Redesigning an antibody against a Mesoplasma florum TIR domain

The target was a TIR domain-containing protein from Mesoplasma florum. Its site combined helices, a short strand and neighboring loops, with hydrophobic side chains set among charged ones.

Target sequence: MAKNIFISYVHKMNEIDKNKLSNILKLLEYNDCSVKKGEIKEKINDKKIFKEIKINYLSKADITIVLLDQHTMHRKHVDWEIKHSLKLLKKEKLEKIIFLFLKDYSNNNLFSEENCGKRISRIFNNNLASFDYFDNVIKDNKLIDILIKYSFNQNSKNFKGVMYKKLKQNLDCKICEKIN

Starting antibody Fv: VH: DVQLQESGPSLVKPSQTLSLTCSVTGDVIFDFYLSWIRKFPGNRLEYMGFVLQSIGEEYNPSLKSRISITRDTSKNQYYLDLNSVTTEDTATYYCANVGPQYWGQGTLVTVSA VL: DIVLTQSPATLSVTPGNSVSLSCRASQSVRKKLHWYQQKSHESPRLLIKYASQLLSGIPSRFSGSGSGTDFTLSINSVETEDFGMYFCQQSYENPLTFGGGTKLEIK

Computed backbone of the complex, before any changes:
Amino acid sequence: MAKNIFISYVHKMNEIDKNKLSNILKLLEYNDCSVKKGEIKEKINDKKIFKEIKINYLSKADITIVLLDQHTMHRKHVDWEIKHSLKLLKKEKLEKIIFLFLKDYSNNNLFSEENCGKRISRIFNNNLASFDYFDNVIKDNKLIDILIKYSFNQNSKNFKGVMYKKLKQNLDCKICEKIN
Amino acid sequence: DVQLQESGPSLVKPSQTLSLTCSVTGDVIFDFYLSWIRKFPGNRLEYMGFVLQSIGEEYNPSLKSRISITRDTSKNQYYLDLNSVTTEDTATYYCANVGPQYWGQGTLVTVSA
Amino acid sequence: DIVLTQSPATLSVTPGNSVSLSCRASQSVRKKLHWYQQKSHESPRLLIKYASQLLSGIPSRFSGSGSGTDFTLSINSVETEDFGMYFCQQSYENPLTFGGGTKLEIK
């Protein structure tokens, strides 16, 4: 049976990148179970939107892939999807979480709180997810197949410090404000 | 493009550790993974294992008790250590990306007394 | 371990003729089967990924087909540069495995 992949991303900023990945996943016979454009009614409140996402999308996922850019840590809905994926991972209802950096971070601070946010930095330090560059996956689609199939650090069960409360609102950012 | 180059001894004595280095050059995109593959006399290829940077590694179960694949990020180098070698470990050793698509040129290692 | 059986072990062909190389898996690998060429004194070169996806820079005379357990690499109008070893490789489960190879040689 094909594995169900939920892609978490900043919808208004990263739709093109999400579609590229979704096409690769479909070619590799994985099922993209992410929210498609228009599937959730606009103008309902955020809590109802997220309840719908948990019940009808995240609950079906075998794997969560998160597309990371510098704005991802600012977005409440992405943070909510990550935290819920951690809950599912802890309950052994999700196989793994994979993070793909949309930016080329060729520096020593790639996994710092400044670069990827507190929750994601701690996920890395606690070995709770796999990480790679989005461009590597696009250049060589065998890589995402390997990341999905092989589970590195399978014995890491350390959720210390990653389950703190979710964002109540988007963090302040001039670019994020323009896409609201 | 990525370029891969193996280096290390061409002759190792039985019971010792075979140690090889893979140097990676070319595109400077951060690369989380590298694999080792060997080709025995008689053209049989064996996938030995791979490492994703500091995240973890996966080894062929037949080698798991004596293989180690590691990385030095400051040098952009990857290492293969194969402990307690026998003459059956005589092969051409390649480093490659996971998958693999990009291969080094290979280095012949002979295990002989 | 998934065993990949390649046949024939050796295939003699006159340049200009077409050939097909077989790879059979001991269990389904779906489409996660890849083809490599290795010429004497060279490293393996990936030709086809995921059964049928031709890599950039590989001549269009190469093609692949199959799914599940039975896979074929086809070469239309073999050229002298095509002689060498051909390996299939599965990426469906650990450990990743290669077939025993087919030697393509001049008749």

All structures and binding effects here were computed, not measured. Numbering runs sequentially along each chain. Antibody residues carry a VH or VL label, and the rest are the target's.

The first candidate was VH F50Y, in CDR-H2. The starting antibody had no reliable pose, so the phenylalanine's partners were unknown. Our model estimated that binding hardly changed, and the start remained the incumbent. The tyrosine only grazed Ile146 and Tyr150, suggesting its hydroxyl added little.

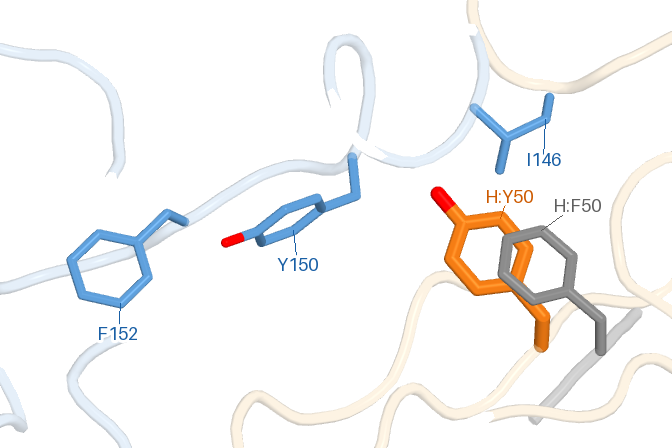
VH F50Y beside Ile146, Tyr150 and Phe152, with the old side chain gray, the new one orange and target residues blue. The close-ups each come from a single predicted structure, whose polar contacts are dashed; only those that persist from model to model count as bonds in the text.

VH Y33R + V98K put positive charges into CDR-H1 and CDR-H3, again replacing residues with unknown contacts. The pair was predicted to reduce affinity and was dropped. No dependable pose emerged to explain why, or to implicate either substitution.

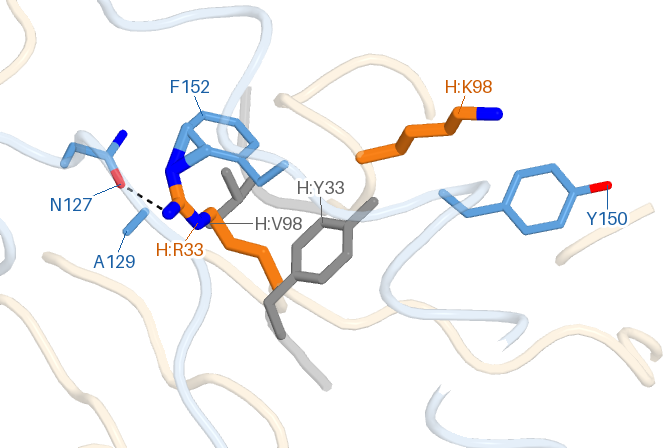
VH Y33R + V98K near Asn127, Ala129, Tyr150 and Phe152, with the old binder laid onto the new pose.

VH F32W enlarged a CDR-H1 aromatic whose partners were likewise undefined. In this variant, the modelled interaction was about as strong as before. The pose stayed uncertain, and the phenylalanine was kept.

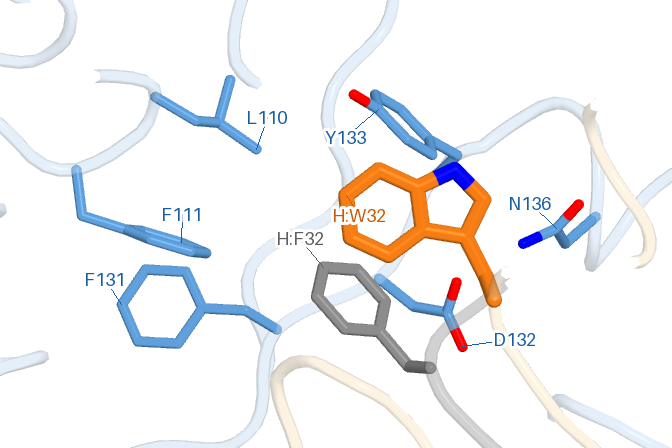
VH F32W with Leu110, Phe111, Phe131, Asp132 and Tyr133.

VH L52H exchanged a CDR-H2 leucine, also without established contacts, for histidine. Against the target, this candidate was predicted to perform far better than the incumbent, and replaced it. VH His52 hydrogen-bonded to Asp132 and the backbone of Phe131. Leucine's side chain can make neither bond, so the polar ring probably helped anchor the antibody on the strand.

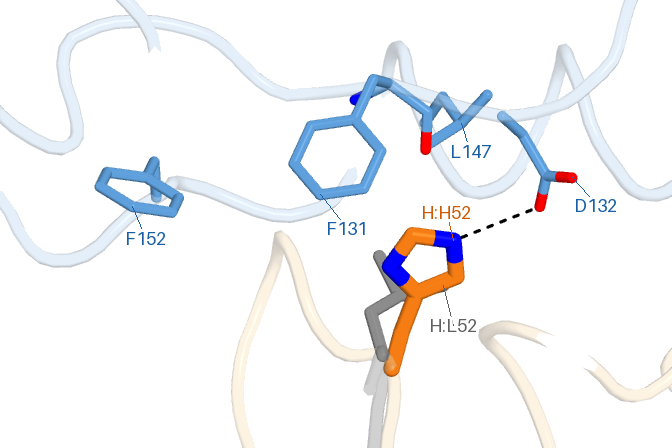
VH L52H with Phe131, Asp132, Leu147 and Phe152.

On that background, VH Y33H replaced a CDR-H1 tyrosine that merely brushed Ile146. Adopting it was expected to improve binding, and it was carried forward. VH His33 hydrogen-bonded to Asp132 and packed against Leu143, so the smaller ring may have fitted better between strand and helix. Elsewhere, VH Gln101 gained contact with Asp140, while VL Tyr50 left Asn141.

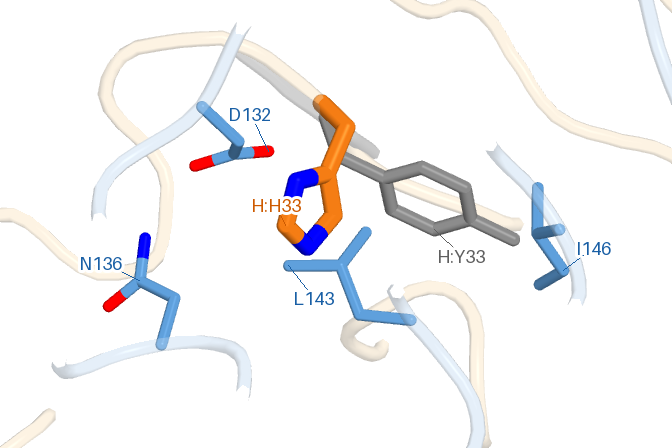
VH Y33H with Asp132, Asn136, Leu143 and Ile146.

Next came VH E58Y, at a CDR-H2 glutamate resting against Tyr150. It made little difference to predicted binding and was set aside. The tyrosine packed against the same residue, while VH Gln101 lost Asp140 and VL Ser91 lost a backbone hydrogen bond to Lys149. Those losses may have offset any benefit from pairing aromatic rings.

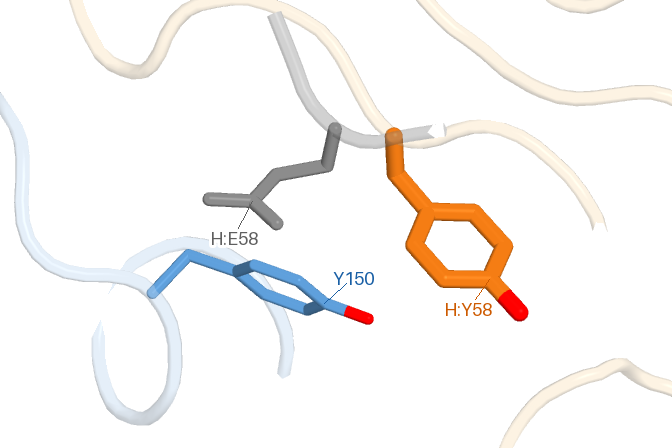
VH E58Y beside Tyr150.

VH F32W + F50R changed two phenylalanines. VH Phe32 lay against Leu110, Phe111, Phe131, Asp132 and Tyr133, and VH Phe50 against Ile146 and Tyr150. Our model estimated that the pair greatly diminished binding, so the incumbent stayed. The antibody could no longer be placed reliably. A charged arginine on a hydrophobic patch was a plausible cause, but the tryptophan could not be cleared, having been tried alone only before a pose emerged.

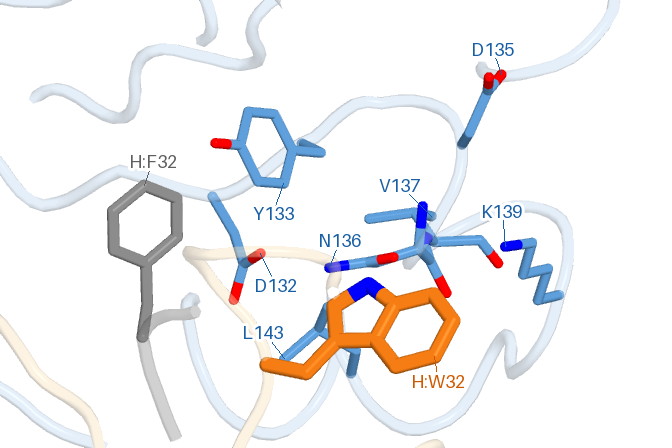
VH F32W near Asp132, Tyr133, Asn136 and Leu143, with the variant laid onto the earlier design's pose.

VH I55M altered a CDR-H2 isoleucine nestled against Leu147 and Tyr150. The prediction classed it as affinity-reducing, and it was discarded. Methionine kept both partners, while VL Arg30 reached Glu29 and VL Tyr50 reached Asn141, so the contacts did not explain the loss. Perhaps the stiffer, branched isoleucine fitted more snugly.

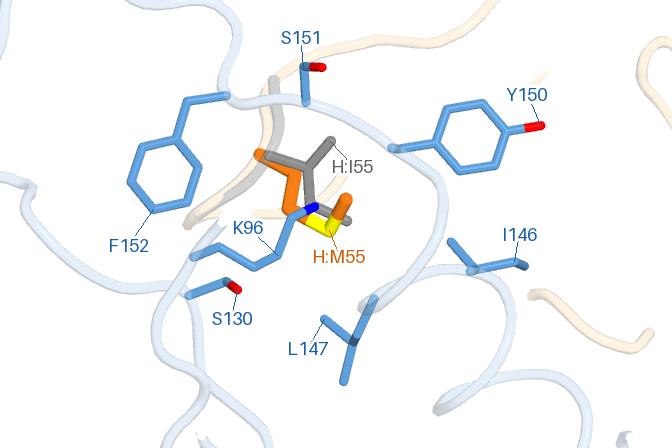
VH I55M with Ile146, Leu147, Tyr150, Ser151 and Phe152.

VH F32R + E58D replaced the ring lying across the Phe131 to Tyr133 patch and shortened the glutamate beside Tyr150. In this variant, the computed interaction was sharply weakened, and neither substitution was kept. VH Asp58 still touched Tyr150 and added a hydrogen bond to it, but VH Arg32 found no stable partner. Despite gains elsewhere, VH Val28 lost its packing against Tyr133, and hydrogen bonds from VH Asp31 to Tyr133 and VH His33 to Asp132 disappeared. This suggested a loosened CDR-H1, although neither substitution was tested alone.

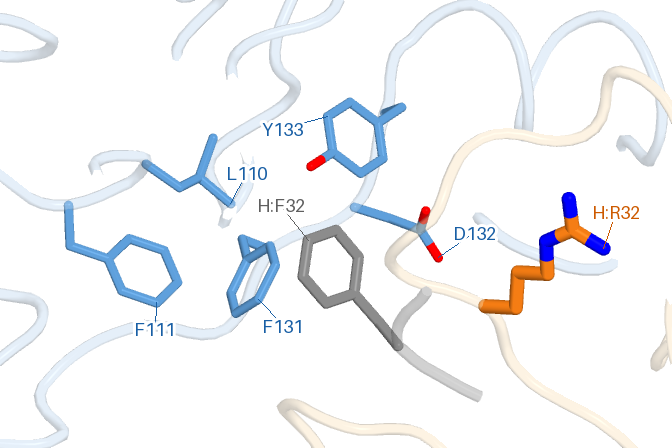
VH F32R with Leu110, Phe111, Phe131, Asp132 and Tyr133.

VL N94G removed a CDR-L3 side chain that leaned on Tyr150. The candidate was predicted to perform on par with the incumbent, which stayed. Glycine only skimmed Lys149 and Tyr150, implying that the asparagine's packing contributed little.

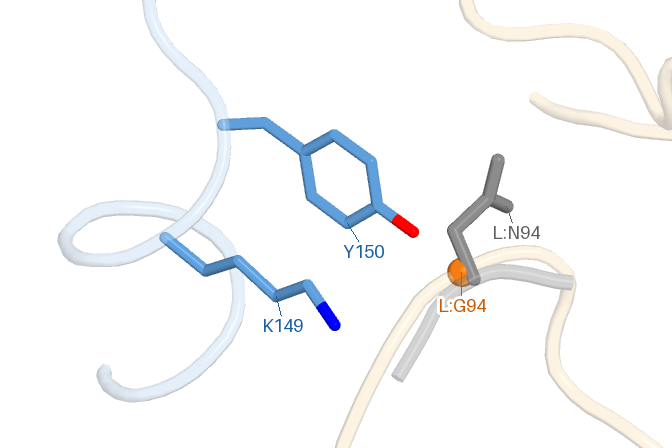
VL N94G with Lys149 and Tyr150.

VH D31Q changed a CDR-H1 aspartate that packed against Tyr133 and hydrogen-bonded to it. The substitution was expected only to match the incumbent's binding and was not adopted. Glutamine preserved both interactions, so the negative charge seemed dispensable. VH Val28 gained a backbone hydrogen bond to Asn136, VL Tyr50 met Asn141, and VL Lys32 no longer sat close to Lys149, all without net benefit.

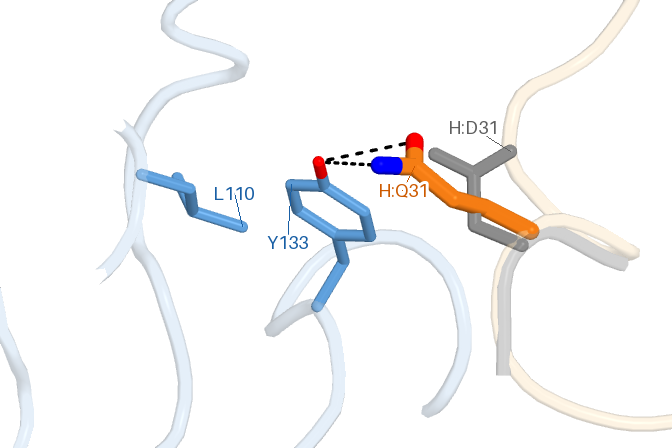
VH D31Q with Leu110 and Tyr133.

Then there was VL E93D, which shortened a CDR-L3 glutamate in faint contact with Lys149. It left modelled binding essentially unchanged and was passed over. Aspartate's contact was just as faint, suggesting that neither acid engaged the lysine usefully.

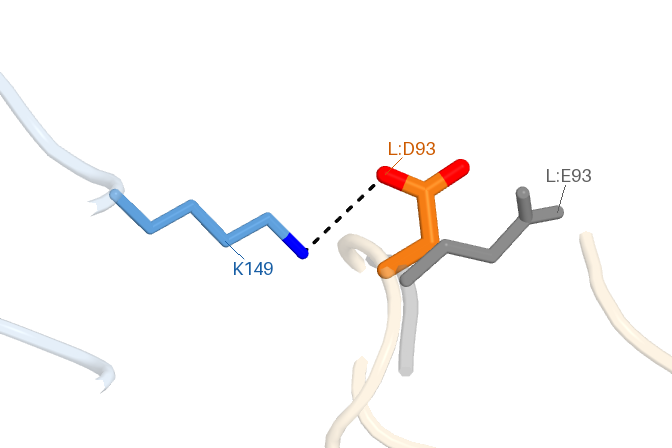
VL E93D beside Lys149.

VH F32N + S54Q replaced the CDR-H1 ring on the Phe131 to Tyr133 patch, along with a CDR-H2 serine that touched Ser130 and Phe131 and hydrogen-bonded to the latter's backbone. Our model estimated that binding fell, and the incumbent held. VH Gln54 reproduced the serine's contacts, whereas VH Asn32 traded broad packing for a hydrogen bond to Asp132. VH Val28 and VH Asp31 both left Tyr133, though VH Val98 and VL Arg30 gained contacts. Lost aromatic packing was the likelier explanation, but the pairing left that unproven.

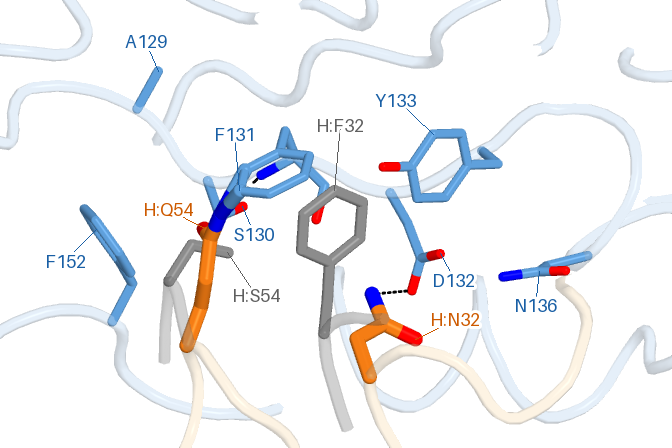
VH F32N + S54Q with Ser130, Phe131, Asp132 and Tyr133.

VH E58Y + VL K32Q revisited the glutamate against Tyr150 and changed a CDR-L1 lysine that formed a salt bridge with Asp145 but sat near the like-charged Lys149. The pair was predicted to enhance affinity and became the incumbent. VH Tyr58 packed against Tyr150, and VL Gln32 just grazed Leu28. VH Val28, VH Ile29 and VH Ile55 gained contacts with Asn136, Lys139 and Ser151, respectively. Meanwhile, VH His33 lost its bond to Asp132, VH Gly99 its bond to Lys142, and VH Gln101 its contact with Asp140.

Since VH E58Y alone had been neutral, VL K32Q appeared to matter, by itself or in combination. Relief of charge repulsion may have contributed, although separating the same lysines had brought no gain in the VH D31Q candidate.

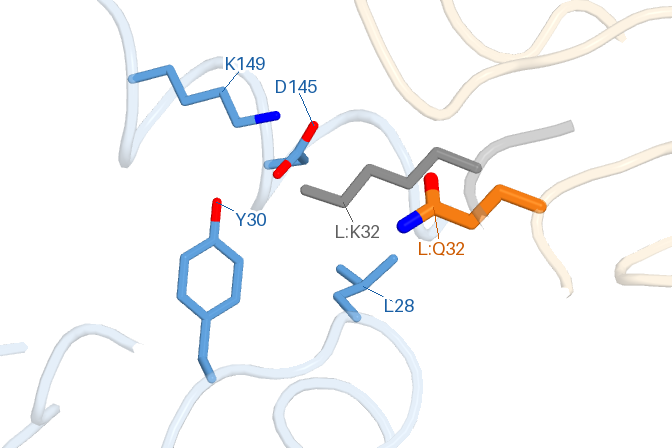
VL K32Q with Leu28, Tyr30, Asp145 and Lys149.

The best design overall thus carried VH Y33H + VH L52H + VH E58Y + VL K32Q. It was predicted to bind far better than the start, with a confidently modelled interface.

Final sequence: VH: DVQLQESGPSLVKPSQTLSLTCSVTGDVIFDFHLSWIRKFPGNRLEYMGFVHQSIGEYYNPSLKSRISITRDTSKNQYYLDLNSVTTEDTATYYCANVGPQYWGQGTLVTVSA VL: DIVLTQSPATLSVTPGNSVSLSCRASQSVRKQLHWYQQKSHESPRLLIKYASQLLSGIPSRFSGSGSGTDFTLSINSVETEDFGMYFCQQSYENPLTFGGGTKLEIK

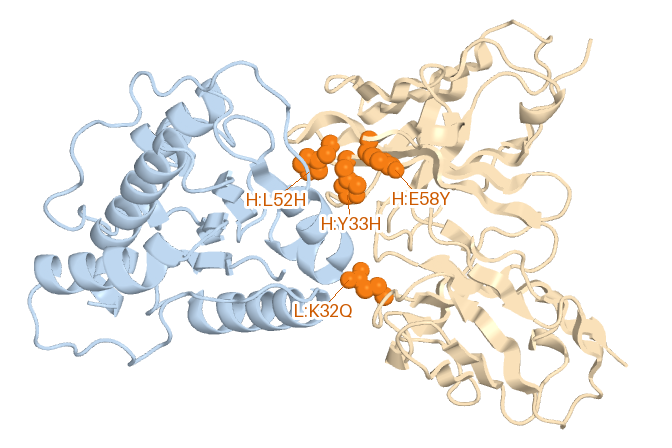
The whole final complex, with the target pale blue, the binder pale orange and side chains that differ from the start as orange spheres.

For this target, the predictions favored an interface carried mainly by CDR-H1 and CDR-H2. The clearest preference was histidine at VH 52, hydrogen-bonding to Asp132 and the Phe131 backbone. Around it, they favored histidine at VH 33 against Leu143 and isoleucine over methionine at VH 55 against Leu147 and Tyr150. Paired substitutions more tentatively supported phenylalanine at VH 32 on the strand, an aromatic at VH 50 against Ile146 and Tyr150, and neutral glutamine at VL 32 alongside tyrosine at VH 58.

VH 31, VL 93 and VL 94 tolerated the changes tried. The predictions argued against combinations that made VH 32 polar or put positive charge into the VH contact surface: every candidate with arginine at VH 32, 33 or 50 was expected to bind worse.